# Sequence changes in a minibinder against cyclic pyranopterin monophosphate synthase

The target is bacterial cyclic pyranopterin monophosphate synthase.

Target sequence: MPRRAGTAGRRGLSHLSPRGDARMVDVSAKPETAREAVASAILRMSPKTLQIVRAGNAPKGDVLGVARTAGILAAKRTHELIPLCHPLRLTGIDVTFSDDDRGVLTIETRVRTVDKTGVEMEALMAASIAALAVYDMVKAVEKGVTIERIALLEKSGGKSGHWKRTQPSAPRTGHPRPKPASRTP

Starting binder sequence: QSYFESRKEYRKALEAAIKALALIVRGGEEGKLSSKEASALLNELAEVSGDGENSEAEYELAMKIIERLTQ

Predicted starting complex, target first:
């Protein structure tokens, strides 16, 4: 059973003092490094609902402004909600929005720290809560809004290095080449 | 003890300010701020808060918002 968690609480590093190597017990020697993570959430809604979301001065208010601040707060509170996350001193939290003008809203979150652990969960939490805040603000207009994906897109820093989500493969169905000239109707 | 425990009050202030502004933005409250003013304050709060640390500047802004809405 791997519940040997350093329950002695005071300084987890001292609990991690296995016999055999005092320096391994001094995990505190692991350097703090700059770390960054990027996550996204994708929402689908009707084009009409998307226009309400984009119109920051709509009668029902600034949906994206509310969602942005909700996401920032969520990143800061991640360690309070995810049991295995430790508090981190975050050095940057960005929440941005884009859309396809047809009903897809994309939320992107970027979180940075200088610490011994990464910020993947903080980025994911920010994206998740920002998406829920968008939903909450528009649910009177469209209850059918869906959150289609919440995903880590990228992380960097630490010994594990850089990771980036691969983009979907290009369709294999013979898209025109060069894809360009074909214009929208 | 720690930096994070002493910052718990700052996070509570931030949360309270966001909740109050969100209610105004959604049209749930009238009076002390217009929806446009509330939106502007949300954006200012996001800029300060997005600098990462639970800073004294973030706390002061959050408390100023709360005080304005409770007088």
């Amino acid at each position: 059973m791997p519940r040997r968690a350093g329950t002695a609480g005071r300084r987890g590093l001292s609990h991690l003092s296995p016999r055999g190597d005092a320096r391994m017990v001094d995990v505190s020697a692991k350097p703090e490094t700059a770390r960054e993570a990027v996550a996204s959430a994708i929402l689908r809604m009707s084009p009409k609902t998307l226009q309400i979301v984009r119109a920051g001065n709509a009668p029902k208010g600034d949906v994206l402004g509310v969602a942005r601040t909700a996401g920032i707060l969520a990143a800061k509170r991640t360690h309070e909600l995810i049991p295995l996350c430790h508090p981190l001193r975050l050095t940057g939290i960005d929440v941005t929005f884009s859309d396809d003008d047809r009903g897809v809203l994309t939320i992107e979150t970027r979180v940075r720290t200088v610490d011994k652990t990464g910020v993947e969960m903080e980025a994911l939490m920010a994206a998740s809560i920002a998406a829920l805040a968008v939903y909450d603000m528009v649910k009177a207009v469209e209850k059918g809004v869906t959150i289609e994906r919440i995903a880590l897109l990228e992380k960097s820093g630490g010994k594990s290095g850089h990771w980036k989500r691969t983009q979907p493969s290009a369709p294999r169905t013979g898209h025109p080449r060069p894809k360009p000239a074909s214009r929208t109707p | 003890q720690s930096y994070f425990e002493s910052r718990k009050e700052y996070r509570k202030a931030l949360e309270a300010a966001i909740k109050a502004l969100a209610l105004i933005v959604r049209g749930g409250e009238e009076g002390k701020l217009s929806s446009k003013e509330a939106s502007a304050l949300l954006n200012e709060l996001a800029e300060v808060s997005g600098d990462g640390e639970n800073s004294e500047a973030e706390y002061e802004l959050a408390m100023k918002i709360i005080e304005r809405l409770t007088q």

All structures and binding effects described here are computed predictions, not measurements.

## Y3E and G50Y

In the starting binder, Y3 in helix 1 lies against target R89, and G50 in helix 2 forms a backbone-to-backbone hydrogen bond with target I93. With Y3E and G50Y together, the variant is predicted to bind far worse. No reliable complex emerges, so its contacts are unknown. Losing the ring at position 3 or adding one at position 50 could be responsible.

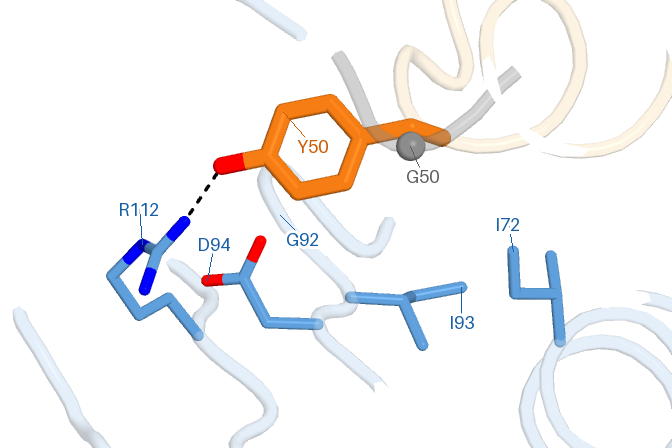
G50Y is shown with the old residue in gray, the new one in orange, and target I72, G92, I93, D94 and R112 in blue. Throughout, dashed lines are the polar contacts of just the one model drawn; some don't hold up in repeat predictions, and the text doesn't count them.

## R11K and D51P

R11K shortens a helix 1 residue that contacts target K76 and R77 and forms a salt bridge with E80, while D51P alters a loop residue that grazes target T91 and G92. Predicted affinity decreases sharply. The binder cannot be placed with confidence, leaving altered charge pairing and a constrained loop as possible causes.

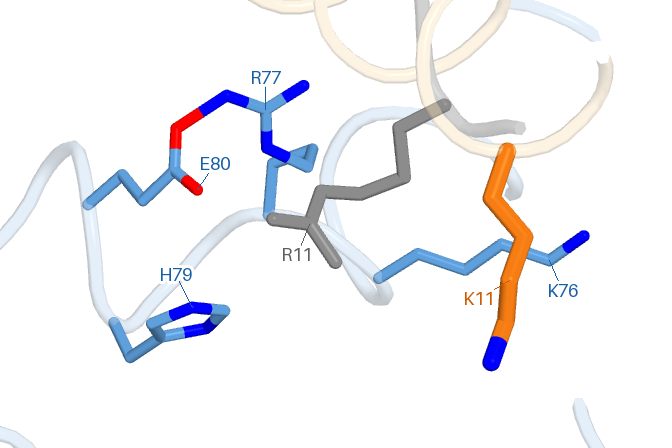
R11K is shown beside target K76, R77, H79 and E80.

## F4E and V25M

Both changes fall in helix 1, where F4 rests on target P87, L88 and R89, and V25 meets target G61, D62 and V66. The pair is predicted to be very harmful. The binding mode is uncertain; glutamate may forfeit aromatic packing, or methionine may fit poorly in the space valine occupies.

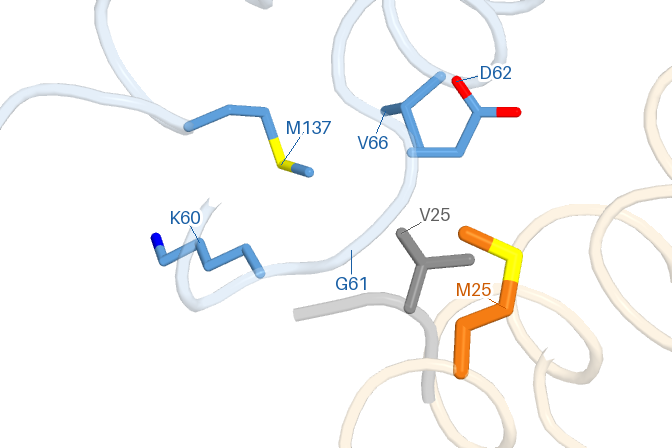
V25M is shown with target K60, G61, D62, V66 and M137.

## G52P

The binder's loop residue G52 makes only glancing contact with target K76, L90, T91 and G92. G52P is predicted to diminish binding greatly. With no dependable model of the complex, contacts cannot explain the result, although proline restricts the backbone in a way this particular sequence may not accommodate.

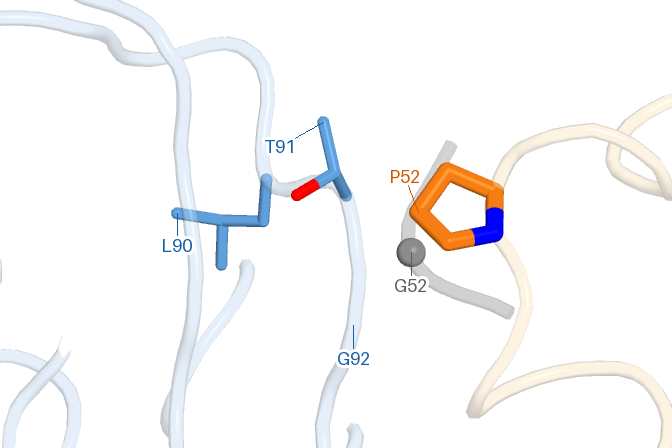
G52P is shown near target L90, T91 and G92.

## G28F

G28F adds an aromatic side chain at a helix 1 position that has no consistent contact with the target. Predicted affinity increases greatly, and this variant becomes the parent sequence.

F28 lies against target loop residues K60 and G61, and the binder shifts. Binder Y10 now reaches target K76, and binder L14 reaches target K76 and R77. Binder Y3, F4 and E15 lose their packing against target R89, P87 and L73, respectively. The gain may reflect both the ring covering the loop and the repositioning of helix 1.

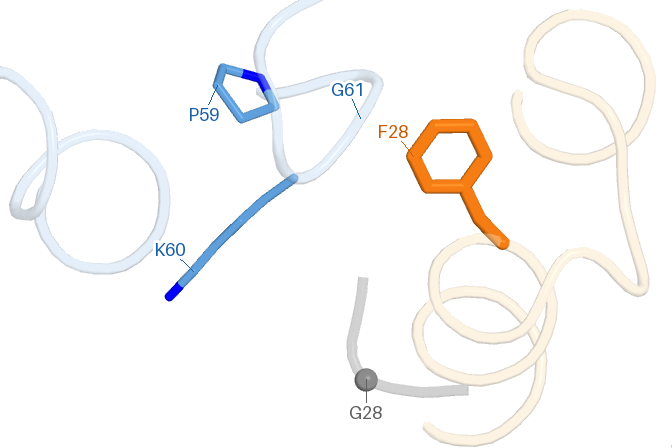
G28F is shown with target P59, K60 and G61, with the previous binder superimposed on the new pose.

## L14G and L42R

Binder L14 contacts target L73, K76 and R77. In helix 2, L42 contacts target G65 and V66 and makes a backbone hydrogen bond to T69. Combining L14G with L42R is predicted to be strongly harmful.

G14 only brushes target R77. R42 gains a salt bridge with target D62 and a hydrogen bond to the G65 backbone, but binder S39 loses its hydrogen bond to D62. The new polar contacts probably cannot repay the removal of two leucines.

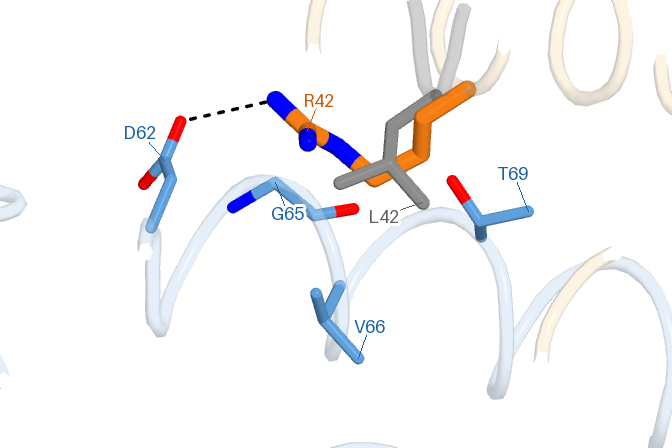
L42R is shown among target D62, G65, V66 and T69.

## N43D

N43D places a negative charge at a helix 2 position that hydrogen-bonds to target R68. The change is predicted to be harmless but offers no clear gain, so it is not kept. D43 forms a salt bridge with the same arginine, perhaps exchanging one polar interaction for another of similar value.

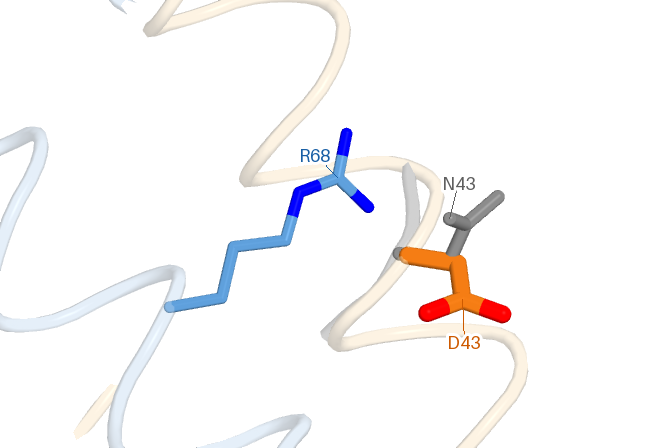
N43D is shown next to target R68.

## L21I

L21 in helix 1 sits against target T69, A70 and L73. The L21I variant is predicted to bind much worse, and it yields no trustworthy bound structure. Isoleucine is similarly hydrophobic but branches closer to the backbone, which suggests that shape matters against this target helix.

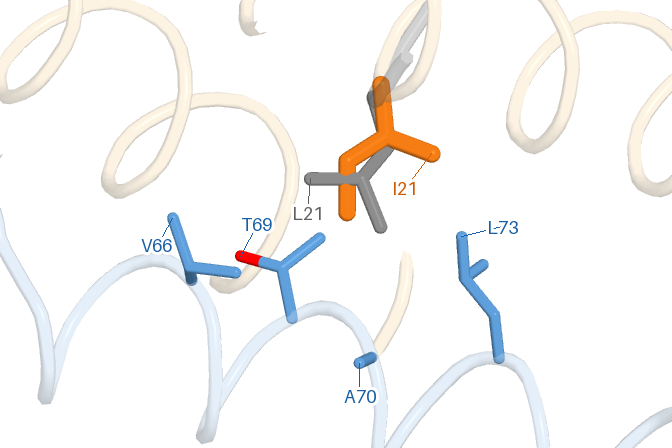
L21I is shown with target V66, T69, A70 and L73.

## A17S

A17S adds a hydroxyl to a helix 1 residue touching target L73. Predicted affinity is essentially unchanged, and the parent sequence keeps alanine. S17 maintains the contact, probably because it is also small. Elsewhere, binder Y10 gains a hydrogen bond to the target L90 backbone, while binder E15 loses its salt bridge with target R77.

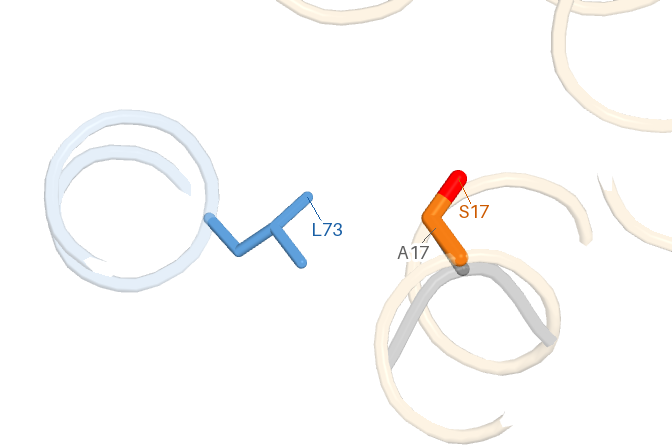
A17S is shown beside target L73.

## F28S and G50S

F28S removes the binder's ring from target K60 and G61, and G50S adds a side chain where the binder backbone pairs with target I93. The variant is predicted to bind about as well as the parent sequence and is not carried forward.

S28 scarcely reaches the target loop, S50 preserves the backbone bond, and binder G52 gains another with target L90. That bond might offset the lost packing, but the effects of the two changes cannot be separated.

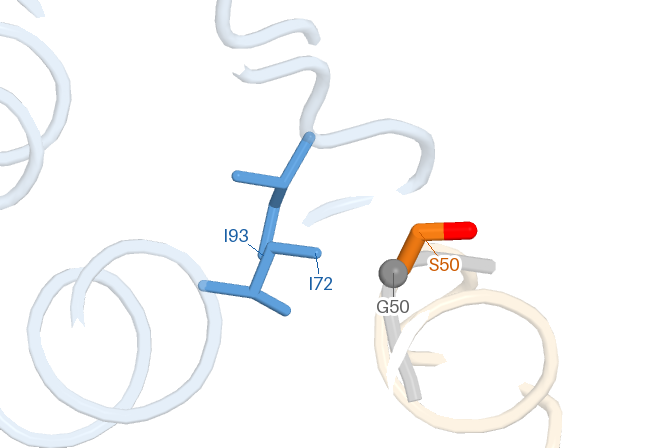
G50S is shown with target I72 and I93.

## F28L

F28L puts an aliphatic side chain in place of the binder's ring on target K60 and G61. Predicted affinity decreases steeply. L28 retains packing with G61 but not K60, although binder S35 gains a hydrogen bond to the target G56 backbone. Hydrophobicity alone seems insufficient here, and a flat ring may cover the loop better.

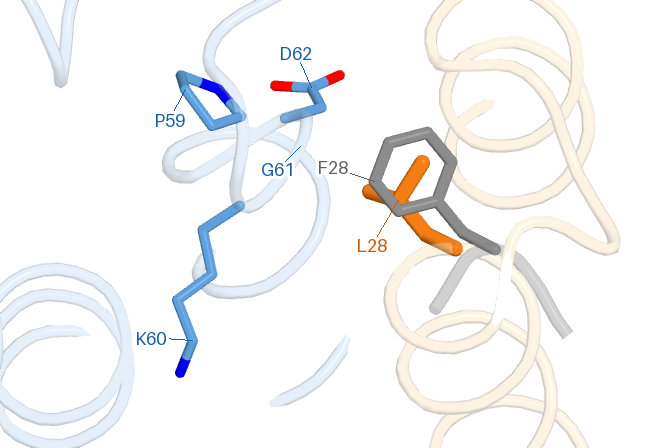
F28L is shown near target P59, K60, G61 and D62.

## R11H and G50M

In the parent sequence, R11 has no persistent target contact, and G50 bonds to the backbone of target I93. R11H with G50M is predicted to leave binding about the same, and neither is retained.

H11 hydrogen-bonds to target E80, M50 keeps the backbone bond while packing against I93, and binder G52 pairs with the target L90 backbone. These added contacts do not explain the neutral result.

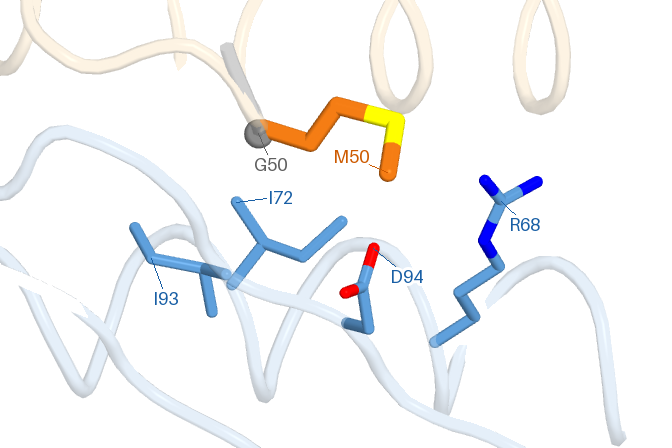
G50M is shown with target R68, I72, I93 and D94.

## L21R and N43S

L21R introduces a charge where the binder meets target T69, A70 and L73, and N43S shortens a hydrogen-bond partner of target R68. Together they are predicted to diminish binding.

R21 touches the same residues as leucine, but S43 hardly reaches R68. Binder E15 also loses its salt bridge with target R77, and binder A46 its contact with target T69. A charge on a largely nonpolar patch and the missing hydrogen bond are both plausible costs.

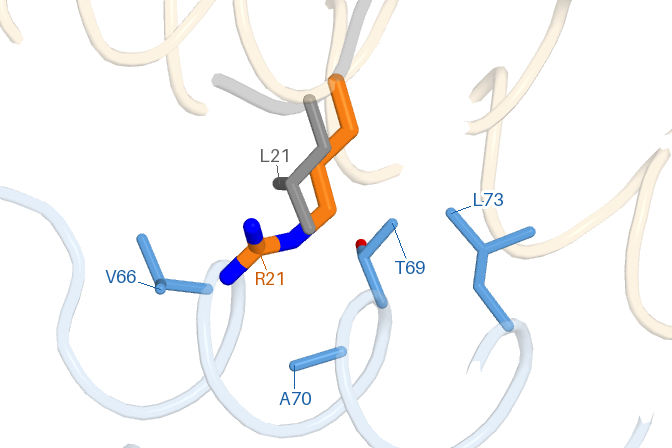
L21R is shown beside target V66, T69, A70 and L73.

## F28N and E58D

Binder F28 covers target K60 and G61, while E58 in helix 3 forms a salt bridge with target K76. The variant carrying F28N and E58D is predicted to bind far worse. D58 keeps the salt bridge, whereas N28 only skims G61. Lost loop packing is a likely contributor, though the neutral F28S and G50S pair cautions against blaming it alone.

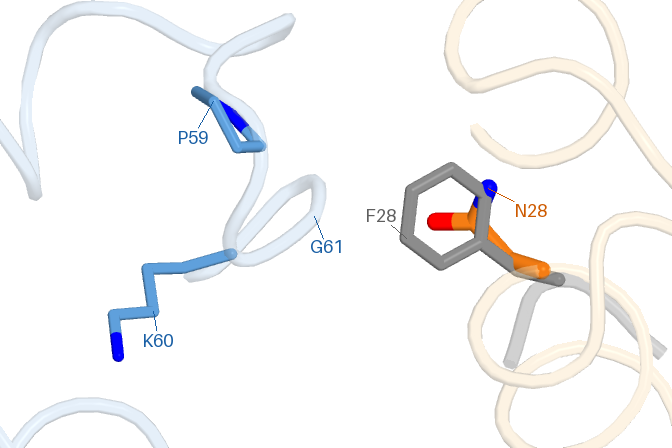
F28N is shown with target P59, K60 and G61.

## S49M

S49M enlarges a helix 2 residue whose backbone hydrogen-bonds to target K76. Predicted affinity decreases. M49 keeps that bond and adds packing against target I72 and L73. Among other rearrangements, binder A17 loses contact with L73 and binder E15 loses its salt bridge with target R77. The long side chain may therefore compete with helix 1 for the same surface.

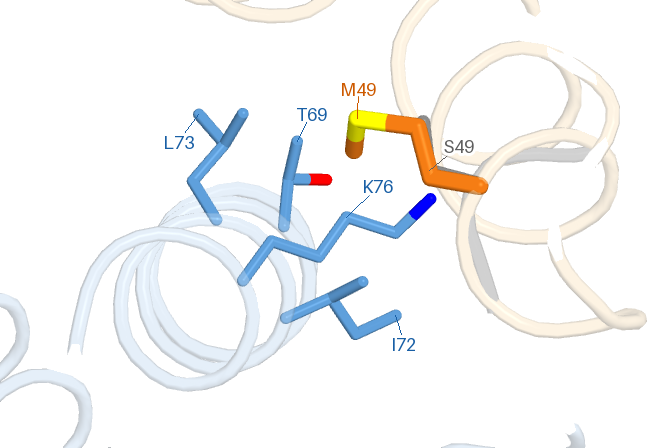
S49M is shown among target T69, I72, L73 and K76.

## S49A and G52P

Binder S49 bonds through its backbone to target K76, and binder G52 lightly touches target K76, R89 and L90. S49A with G52P is predicted to boost binding, and both changes enter the parent sequence.

A49 preserves the backbone bond, and P52 nestles against target K76, L90, T91, G92 and I93, although binder E15 loses its salt bridge with target R77. Proline plausibly fills space and stiffens the loop. Because G52P alone is predicted to be very harmful in the starting sequence, its fit here may depend on A49, on the shift accompanying F28, or on both.

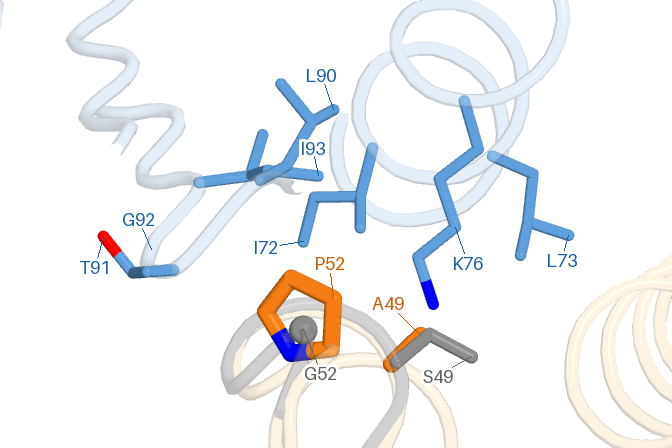
G52P and S49A are shown with target I72, L73, K76, L90, T91, G92 and I93.

## F28L and L42R

Binder F28 rests on target K60 and G61, and binder L42 contacts target D62, G65 and V66, with a backbone bond to T69. F28L with L42R is predicted to diminish binding severely.

L28 holds only K60. R42 forms a salt bridge with target D62, but binder S39 loses contact with that residue, and binder N43 loses its hydrogen bond to target R68. F28L could account for the decline by itself, though both L42R variants suggest that arginine displaces S39 from D62.

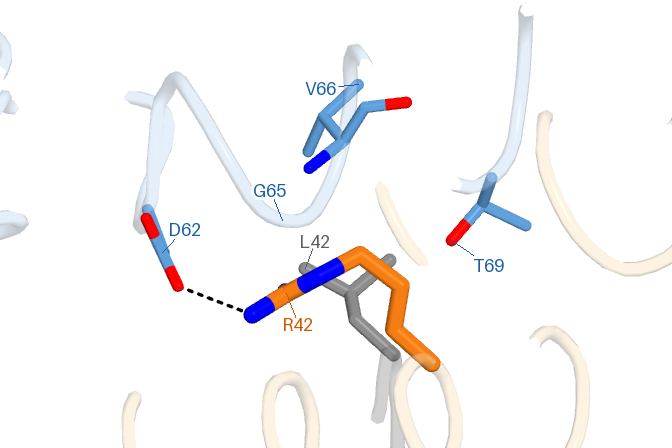
L42R is shown beside target D62, G65, V66 and T69.

## G28F, S49A and G52P combined

The best design carries G28F, S49A and G52P and is predicted to bind far better than the starting binder.

Final sequence: QSYFESRKEYRKALEAAIKALALIVRGFEEGKLSSKEASALLNELAEVAGDPENSEAEYELAMKIIERLTQ

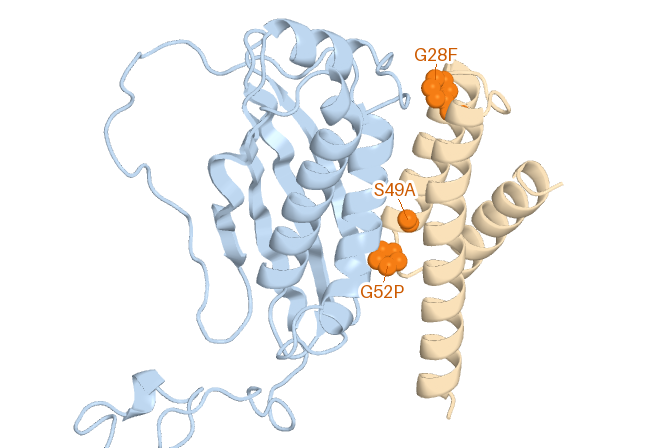
The whole final complex is shown with the target in pale blue, the binder in pale orange, and side chains that differ from the start as orange spheres.

The predictions favor a nonpolar binder face against the target helix running through V66, T69, A70 and L73. Binder L14, A17, I18, L21, V25, L42, L45 and A46 supply it, with Y10 extending the packing to target K76. Leucine appears preferable at position 21, while position 17 accepts alanine or serine.

At one end of this face, the models favor phenylalanine at binder position 28 over target K60 and G61, although serine is tolerated alongside G50S. At the other, they favor a small A49 together with P52, which lies against target residues 90 to 93. Binder position 50 bonds to target I93 through its backbone and keeps that bond as glycine, serine or methionine.

Polar partners complete the modeled interface: binder S39 with target D62, binder N43 and E47 with target R68, and binder E58 with target K76. Aspartate serves about equally well at position 43.

The predictions argue against isoleucine at binder position 21, leucine at 28, methionine at 49, and proline at 52 as a lone change to the starting sequence. Arginine at 21 or 42 and glycine at 14 also look unfavorable, though each appears only in paired changes. Overall, they favor side chains that fit while preserving neighboring interactions, since an extra salt bridge or packing contact often brings no gain in predicted affinity.